Designing a minibinder against a bacterial cytotoxic translational repressor

The surface covered by the binder combined a stretch of helix, neighboring strands and several loops, and it mixed hydrophobic side chains with polar and acidic ones. It belonged to the cytotoxic translational repressor of a bacterial toxin-antitoxin stability system, possibly to just one domain of that protein.

The target sequence was: MQYKLKFTDEAKEVLEILKINDEKKHKKVMKTLGFMEKNLRHASLKTHEYDSLKGPNKEKVFEAYVENNTPAAYRIFWYYGPDQYELTILTITPHP

The starting design, a helical minibinder of 92 residues, was: NMSAEELEKEVLALAEALEKEMEAAREEIRKDSPALMLQYLNIKNALKLIKMQAENGNKADKKQALKDAKEQKKLFKQVMKDLKKVKAAKAQ

The two are predicted to dock like this:
Amino acid sequence: MQYKLKFTDEAKEVLEILKINDEKKHKKVMKTLGFMEKNLRHASLKTHEYDSLKGPNKEKVFEAYVENNTPAAYRIFWYYGPDQYELTILTITPHP
Amino acid sequence: NMSAEELEKEVLALAEALEKEMEAAREEIRKDSPALMLQYLNIKNALKLIKMQAENGNKADKKQALKDAKEQKKLFKQVMKDLKKVKAAKAQ
């Protein structure tokens, strides 16, 4: 199943700065976003709900991994919607 | 020993104060270093998640949010320290 990705301004800003400052990390993030578009159940994403976070309309927030087995690896926080077959990328950050 | 309500209030107060301080420095950081700007954004986005965790989480989540908020404050202080070094190097 294929999803259309929508990005918050915060997520867009991170992508812009990563492209300039850390091209290798940017490529890893873009690869992960590609998996989310084409195969949201891809095992490398390790997708799971993050219960203490909610979207702007109380949407369930999920976490996807950009990198495995690295300290301070980037994570992608997202929710389903607003429309059918859309995912909104809430933020992209190295979660502690 | 803080209650869940006291923890949430403390997290929000600390995070909001730090966000205000960070906003005042935003343009200076962006102008002088893309690397420091990335660290800035990571802190800003972490604080967004920390506030949500404090608002929506249980007492243990709120305790973790407070710990994480204090860590972000330390990280921002390091960003500003590093910024002074960058500015001093450019002034020579």

Every structure and effect on binding here was predicted by scoring modelled interfaces, and none was measured. A script chose the mutations, applying each set to the best binder so far, the working design.

We began with L to Q at position 38, in the binder's second helix. Predicted affinity was about the same. Neither the starting design nor this variant settled into a reliable position on the target, so there were no contacts to compare, and the starting design stayed.

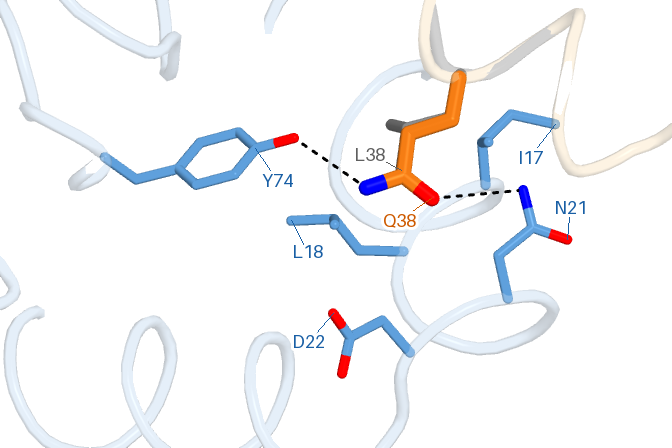
L to Q at position 38 near target I17, N21 and Y74, with old side chains gray, new ones orange and target residues blue. Throughout, dashed lines are the polar contacts of just the one model drawn; only those that persist from model to model count as bonds in the text.

The next variant combined N to V at position 42, L to M at position 49 and M to Q at position 52, all in the second helix. It was inferior by the score and was dropped. With neither design convincingly docked, contacts could not explain the difference.

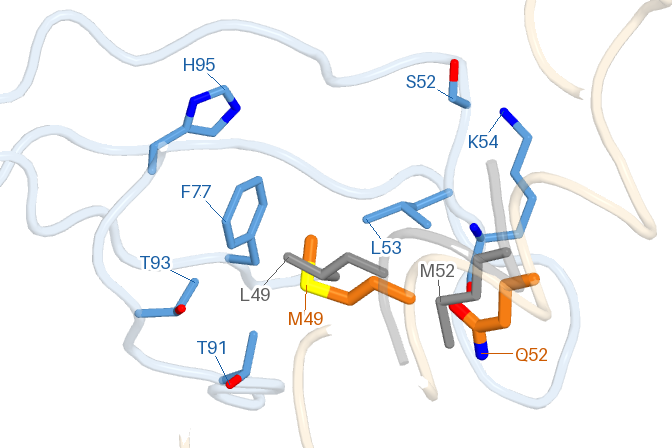
L to M at position 49 and M to Q at position 52, with target L53, F77 and T91.

Along the same helix came M to Y at position 37, L to Q at position 38 and Q to F at position 53. The modelled interface improved, and this became the working design. A credible complex now appeared. Binder Y37 hydrogen-bonded to the target's E13 and lay against its I17. Binder Q38 also touched I17 and hydrogen-bonded to target N21 and Y74, while F53, farther along the helix, rested on target Y50 and S52. The glutamine had done little alone, so the gain presumably needed at least one of the new aromatic rings.

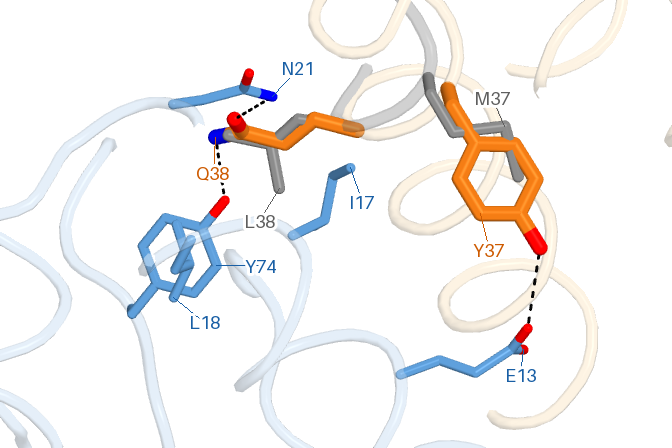
L to Q at position 38 and M to Y at position 37, with target E13, I17, N21 and Y74.

Then we had R to H at position 26 in the first helix, with L to Y at position 41 and K to L at position 44 in the second. Predicted affinity was far lower, and the working design stood. Binder R26 had formed a salt bridge with target E13, and L41 had nestled against target E13 and I17; K44 had no consistent partner. The variant no longer docked reliably, perhaps because histidine is shorter and mostly uncharged, or because tyrosine crowded the leucine's space.

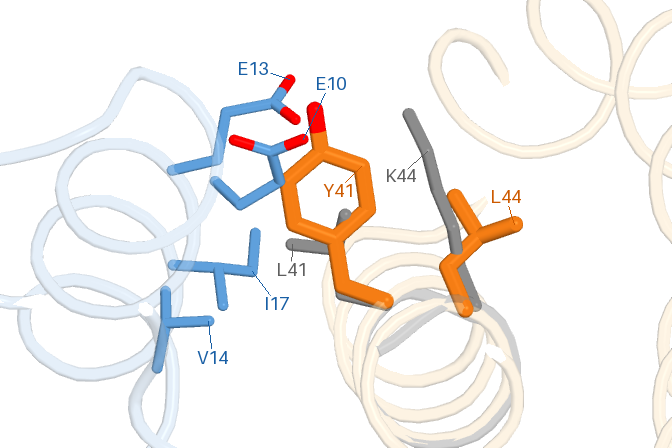
L to Y at position 41 and K to L at position 44, with target E10, E13 and I17.

Another variant carried L to K at position 41, L to F at position 49 and F to H at position 53. The modelled interface deteriorated sharply, and we kept none of them. All three had been hydrophobic contacts, with binder L49 sitting against the target's L53, F77 and T91. Adding charge, bulk and polarity at once left no dependable complex and no way to apportion blame.

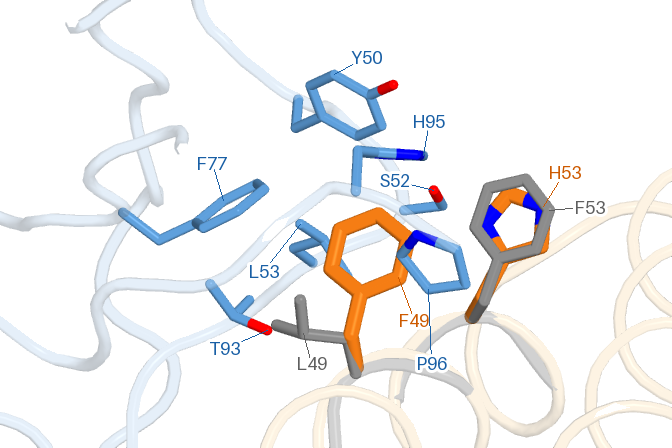
L to F at position 49 and F to H at position 53, with target Y50, L53 and F77.

L to S at position 49, on its own, was predicted to be very harmful and was discarded. This one mutation was enough to lose the defined binding position. A small, polar serine probably could not cover target L53, F77 and T91 as leucine had.

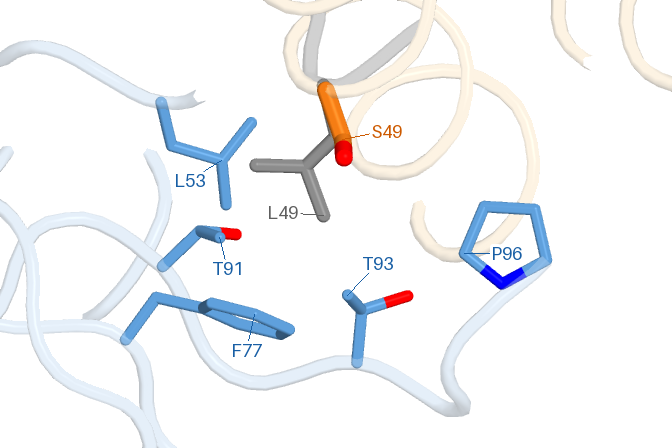
L to S at position 49, with target L53, F77 and T91.

Next, R to N at position 26 accompanied Q to M at position 38 and K to R at position 48. The set was expected to reduce affinity greatly and was rejected, its placement now uncertain. Asparagine could not reproduce the salt bridge to target E13, nor methionine the hydrogen bonds to target N21 and Y74. Binder K48, in the second helix, had paired with target E10; arginine kept the charge, but its own effect was hidden.

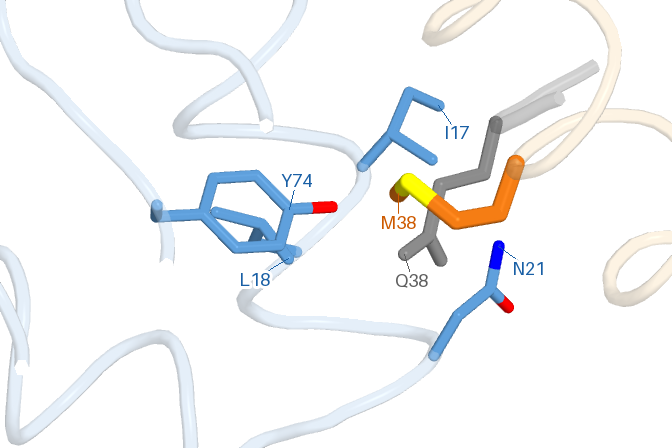
Q to M at position 38, with target I17, N21 and Y74.

We then saw L to K at position 41, K to R at position 48 and F to G at position 53. By the score this variant was far inferior, and the working design remained. No trustworthy complex formed. Lysine put a charge where leucine had met target I17, while glycine removed the ring beside target Y50 and also tends to loosen helices. Either might have contributed.

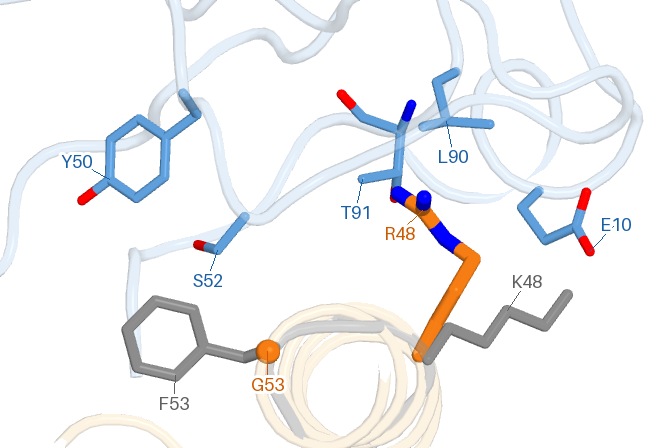
F to G at position 53 and K to R at position 48, with target E10, Y50 and S52.

P to L at position 34 and Y to N at position 37 were joined by D to E at position 68, in the third helix. Predicted affinity fell a long way, so these were set aside. The backbone of binder P34 had hydrogen-bonded to target N21, Y37 had engaged target E13 and I17, and D68 had leaned on target P96. The variant lacked a settled placement. Losing the tyrosine's reach and broad face was one plausible cause.

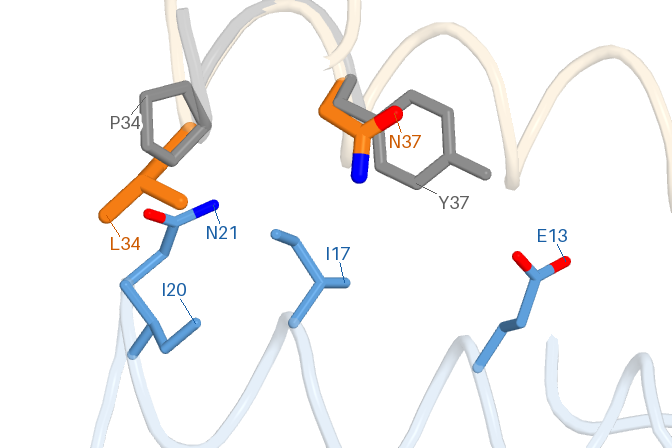
Y to N at position 37 and P to L at position 34, with target E13, I17 and N21.

With L to A at position 49 alone, the modelled interface deteriorated severely, and leucine stayed. Reliable docking was lost, as with serine. Alanine is nonpolar and suits helices, so the likely problem in both was too little side chain to reach target L53, F77 and T91.

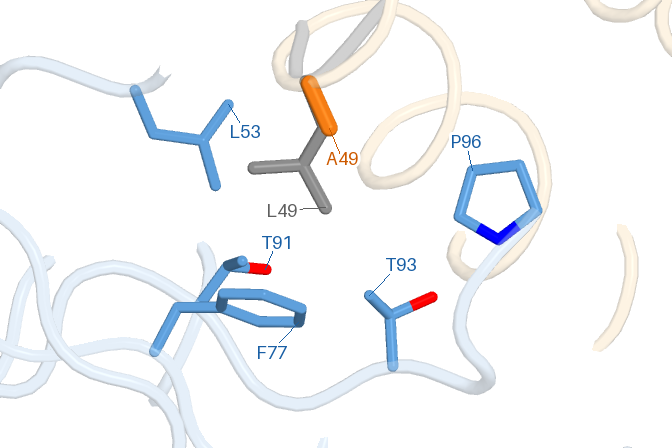
L to A at position 49, with target L53, F77 and T91.

P to I at position 34, near the start of the second helix, was expected to enhance affinity greatly and gave us a new working design. In place of proline's backbone hydrogen bond to target N21, isoleucine packed against both I17 and N21, and binder Q38 gained contact with target L18. The branched side chain seemed to extend the hydrophobic cover over the target's helix. Leucine had been tried here only alongside other mutations, so that result said little about this position.

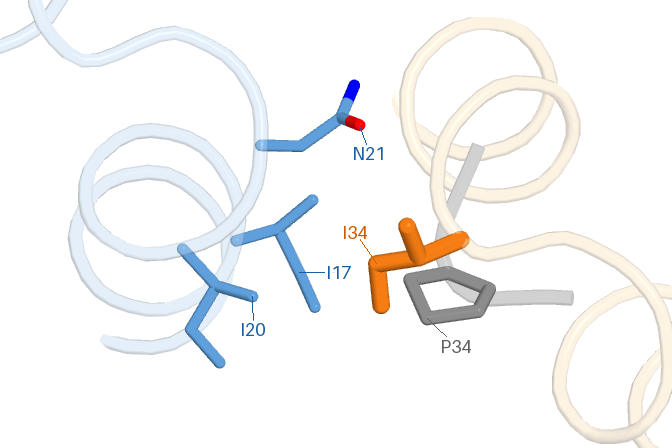
P to I at position 34, with target I17, I20 and N21.

On that background came Y to R at position 37, Q to M at position 38 and D to E at position 68. Together they were predicted to be very harmful and went no further. The complex became ill-defined. Arginine might have paired with target E13, but it lacked the ring that lay on I17, and methionine gave up hydrogen bonds to target N21, D22 and Y74. The part played by position 68, beside target P96, remained unclear.

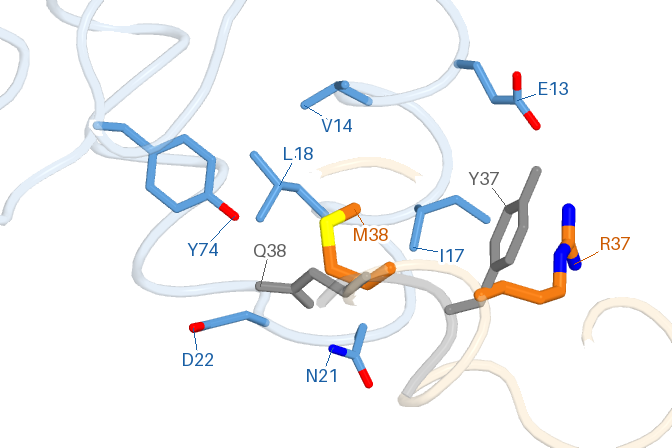
Q to M at position 38 and Y to R at position 37, with target E13, I17, N21 and Y74.

The following variant had R to E at position 26, N to F at position 42 and A to G at position 46. Its predicted affinity was much lower, and it too was dropped without a clear docked position. Glutamate would be expected to repel target E13. Binder N42 had hydrogen-bonded to target Y74, made a backbone hydrogen bond with T93 and touched P94, a polar setting that might not accept phenylalanine. Glycine removed the methyl group resting on target P96.

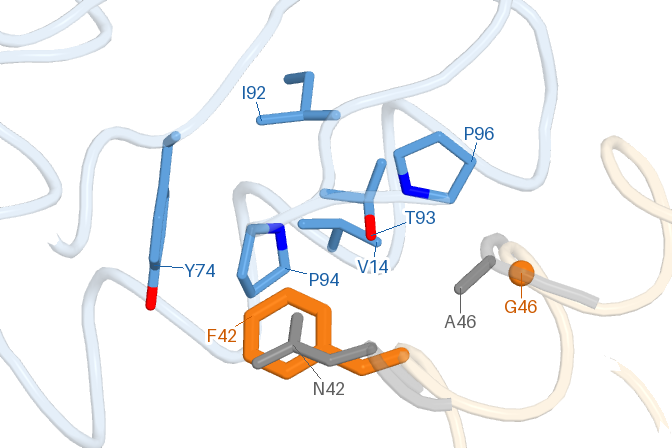
N to F at position 42 and A to G at position 46, with target Y74, T93, P94 and P96.

Q to L at position 38, N to E at position 42 and N to S at position 45, all in the second helix, proved far inferior by the score and were not kept. This variant still docked. Leucine packed against target I17, L18 and N21 but lost the hydrogen bonds to N21, D22 and Y74. Glutamate kept the bond to target Y74 but lost the backbone bond with T93. Serine, where asparagine had touched target E10 and T93, added hydrogen bonds to E10 and T91. Elsewhere, binder L41 and M52 picked up contacts, while N56 lost its bond to the backbone of target S52. The lost polar contacts apparently outweighed the gains.

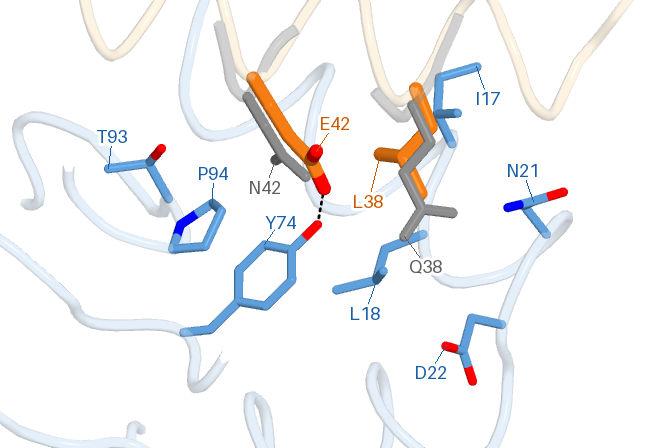
Q to L at position 38 and N to E at position 42, with target N21, D22, Y74 and T93.

We next had V to T at position 11 and A to K at position 24 in the first helix, with A to S at position 46 in the second. Predicted affinity was higher, and all three entered the working design. Positions 11 and 24 made no lasting contact before or after. Serine kept alanine's contact with target P96 and added hydrogen bonds to target T93 and the backbone of P94. That small hydroxyl offered the most visible explanation, although it was never tested alone.

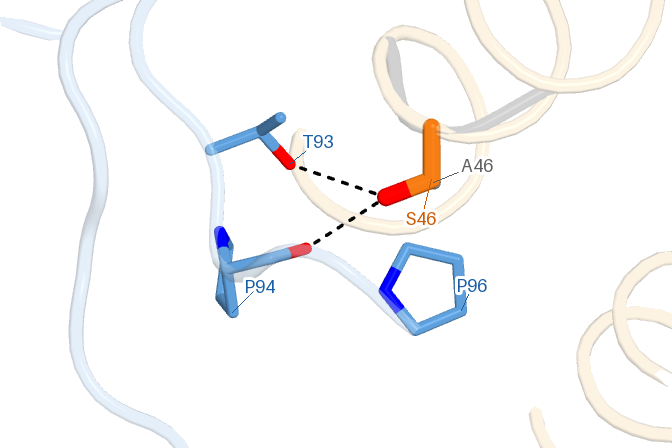
A to S at position 46, with target T93, P94 and P96.

N to D at position 56, late in the second helix, was expected to reduce affinity substantially, so asparagine remained. It had packed against target S52 and hydrogen-bonded to its backbone, whereas aspartate only grazed that residue. Binder N45 also lost contact with target E10. The two side chains are similar in shape, but aspartate cannot ordinarily donate a hydrogen bond, which probably mattered here.

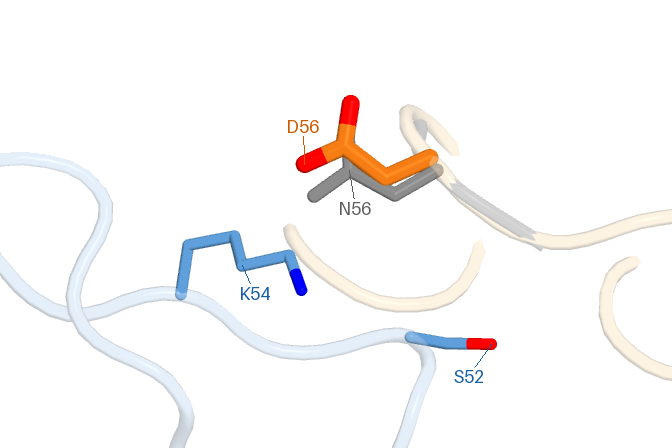
N to D at position 56, with target S52 and K54.

A to E at position 35 and F to Y at position 53 came with Q to E at position 72, in the third helix. The modelled interface deteriorated greatly, and the variant was rejected. Position 35 only brushed target N21 either way, and position 72 lost a faint contact with target P96. Tyrosine kept target S52 and L53 but lost the phenylalanine's contacts with Y50 and H95. Binder Q38 also left target L18, though N45 gained a hydrogen bond to target T91. The extra hydroxyl may have displaced the ring, but the added negative charges could also have contributed.

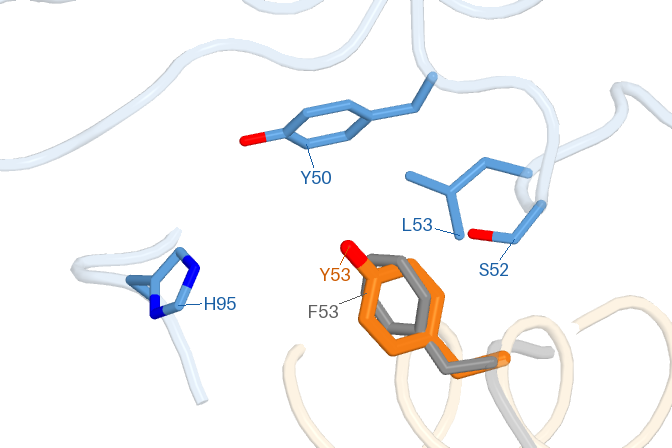
F to Y at position 53, with target Y50, S52, L53 and H95.

The best design overall was therefore the one carrying T11, K24, I34, Y37, Q38, S46 and F53. It was far superior to the start by the score, and its interface was predicted with confidence.

Its sequence was: NMSAEELEKETLALAEALEKEMEKAREEIRKDSIALYQQYLNIKNSLKLIKMFAENGNKADKKQALKDAKEQKKLFKQVMKDLKKVKAAKAQ

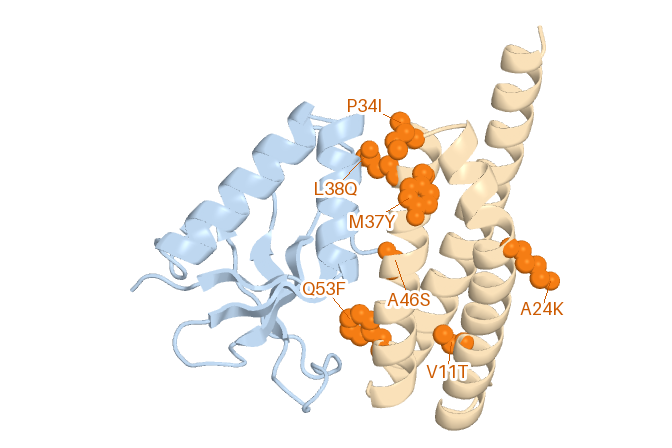
The final complex, with the target pale blue, the binder pale orange and side chains differing from the start as orange spheres.

What the predictions favored was a binder whose second helix joined two hydrophobic patches. At one end, binder I34, Y37 and L41 covered target I17. At the other, binder L49 met target L53, F77 and T91, with F53 against target Y50, S52, L53 and H95. Around these, the models favored neutral hydrogen-bonding side chains: Q38 for target N21 and Y74, N42 for Y74, S46 for T93 and P94, and N56 for the backbone of S52. Positive residues met the target's acids, with binder K48 at E10 and a first-helix arginine at E13, R26 earlier and R30 in the final model.

The clearest things to avoid, by these predictions, were a small side chain at position 49, aspartate at 56 and proline in place of isoleucine at 34. Replacing the aromatics at 37 and 53, the leucine at 41, the amides at 38 and 42 or the arginine at 26 was also disfavored, though only in combinations that left each individual cost uncertain.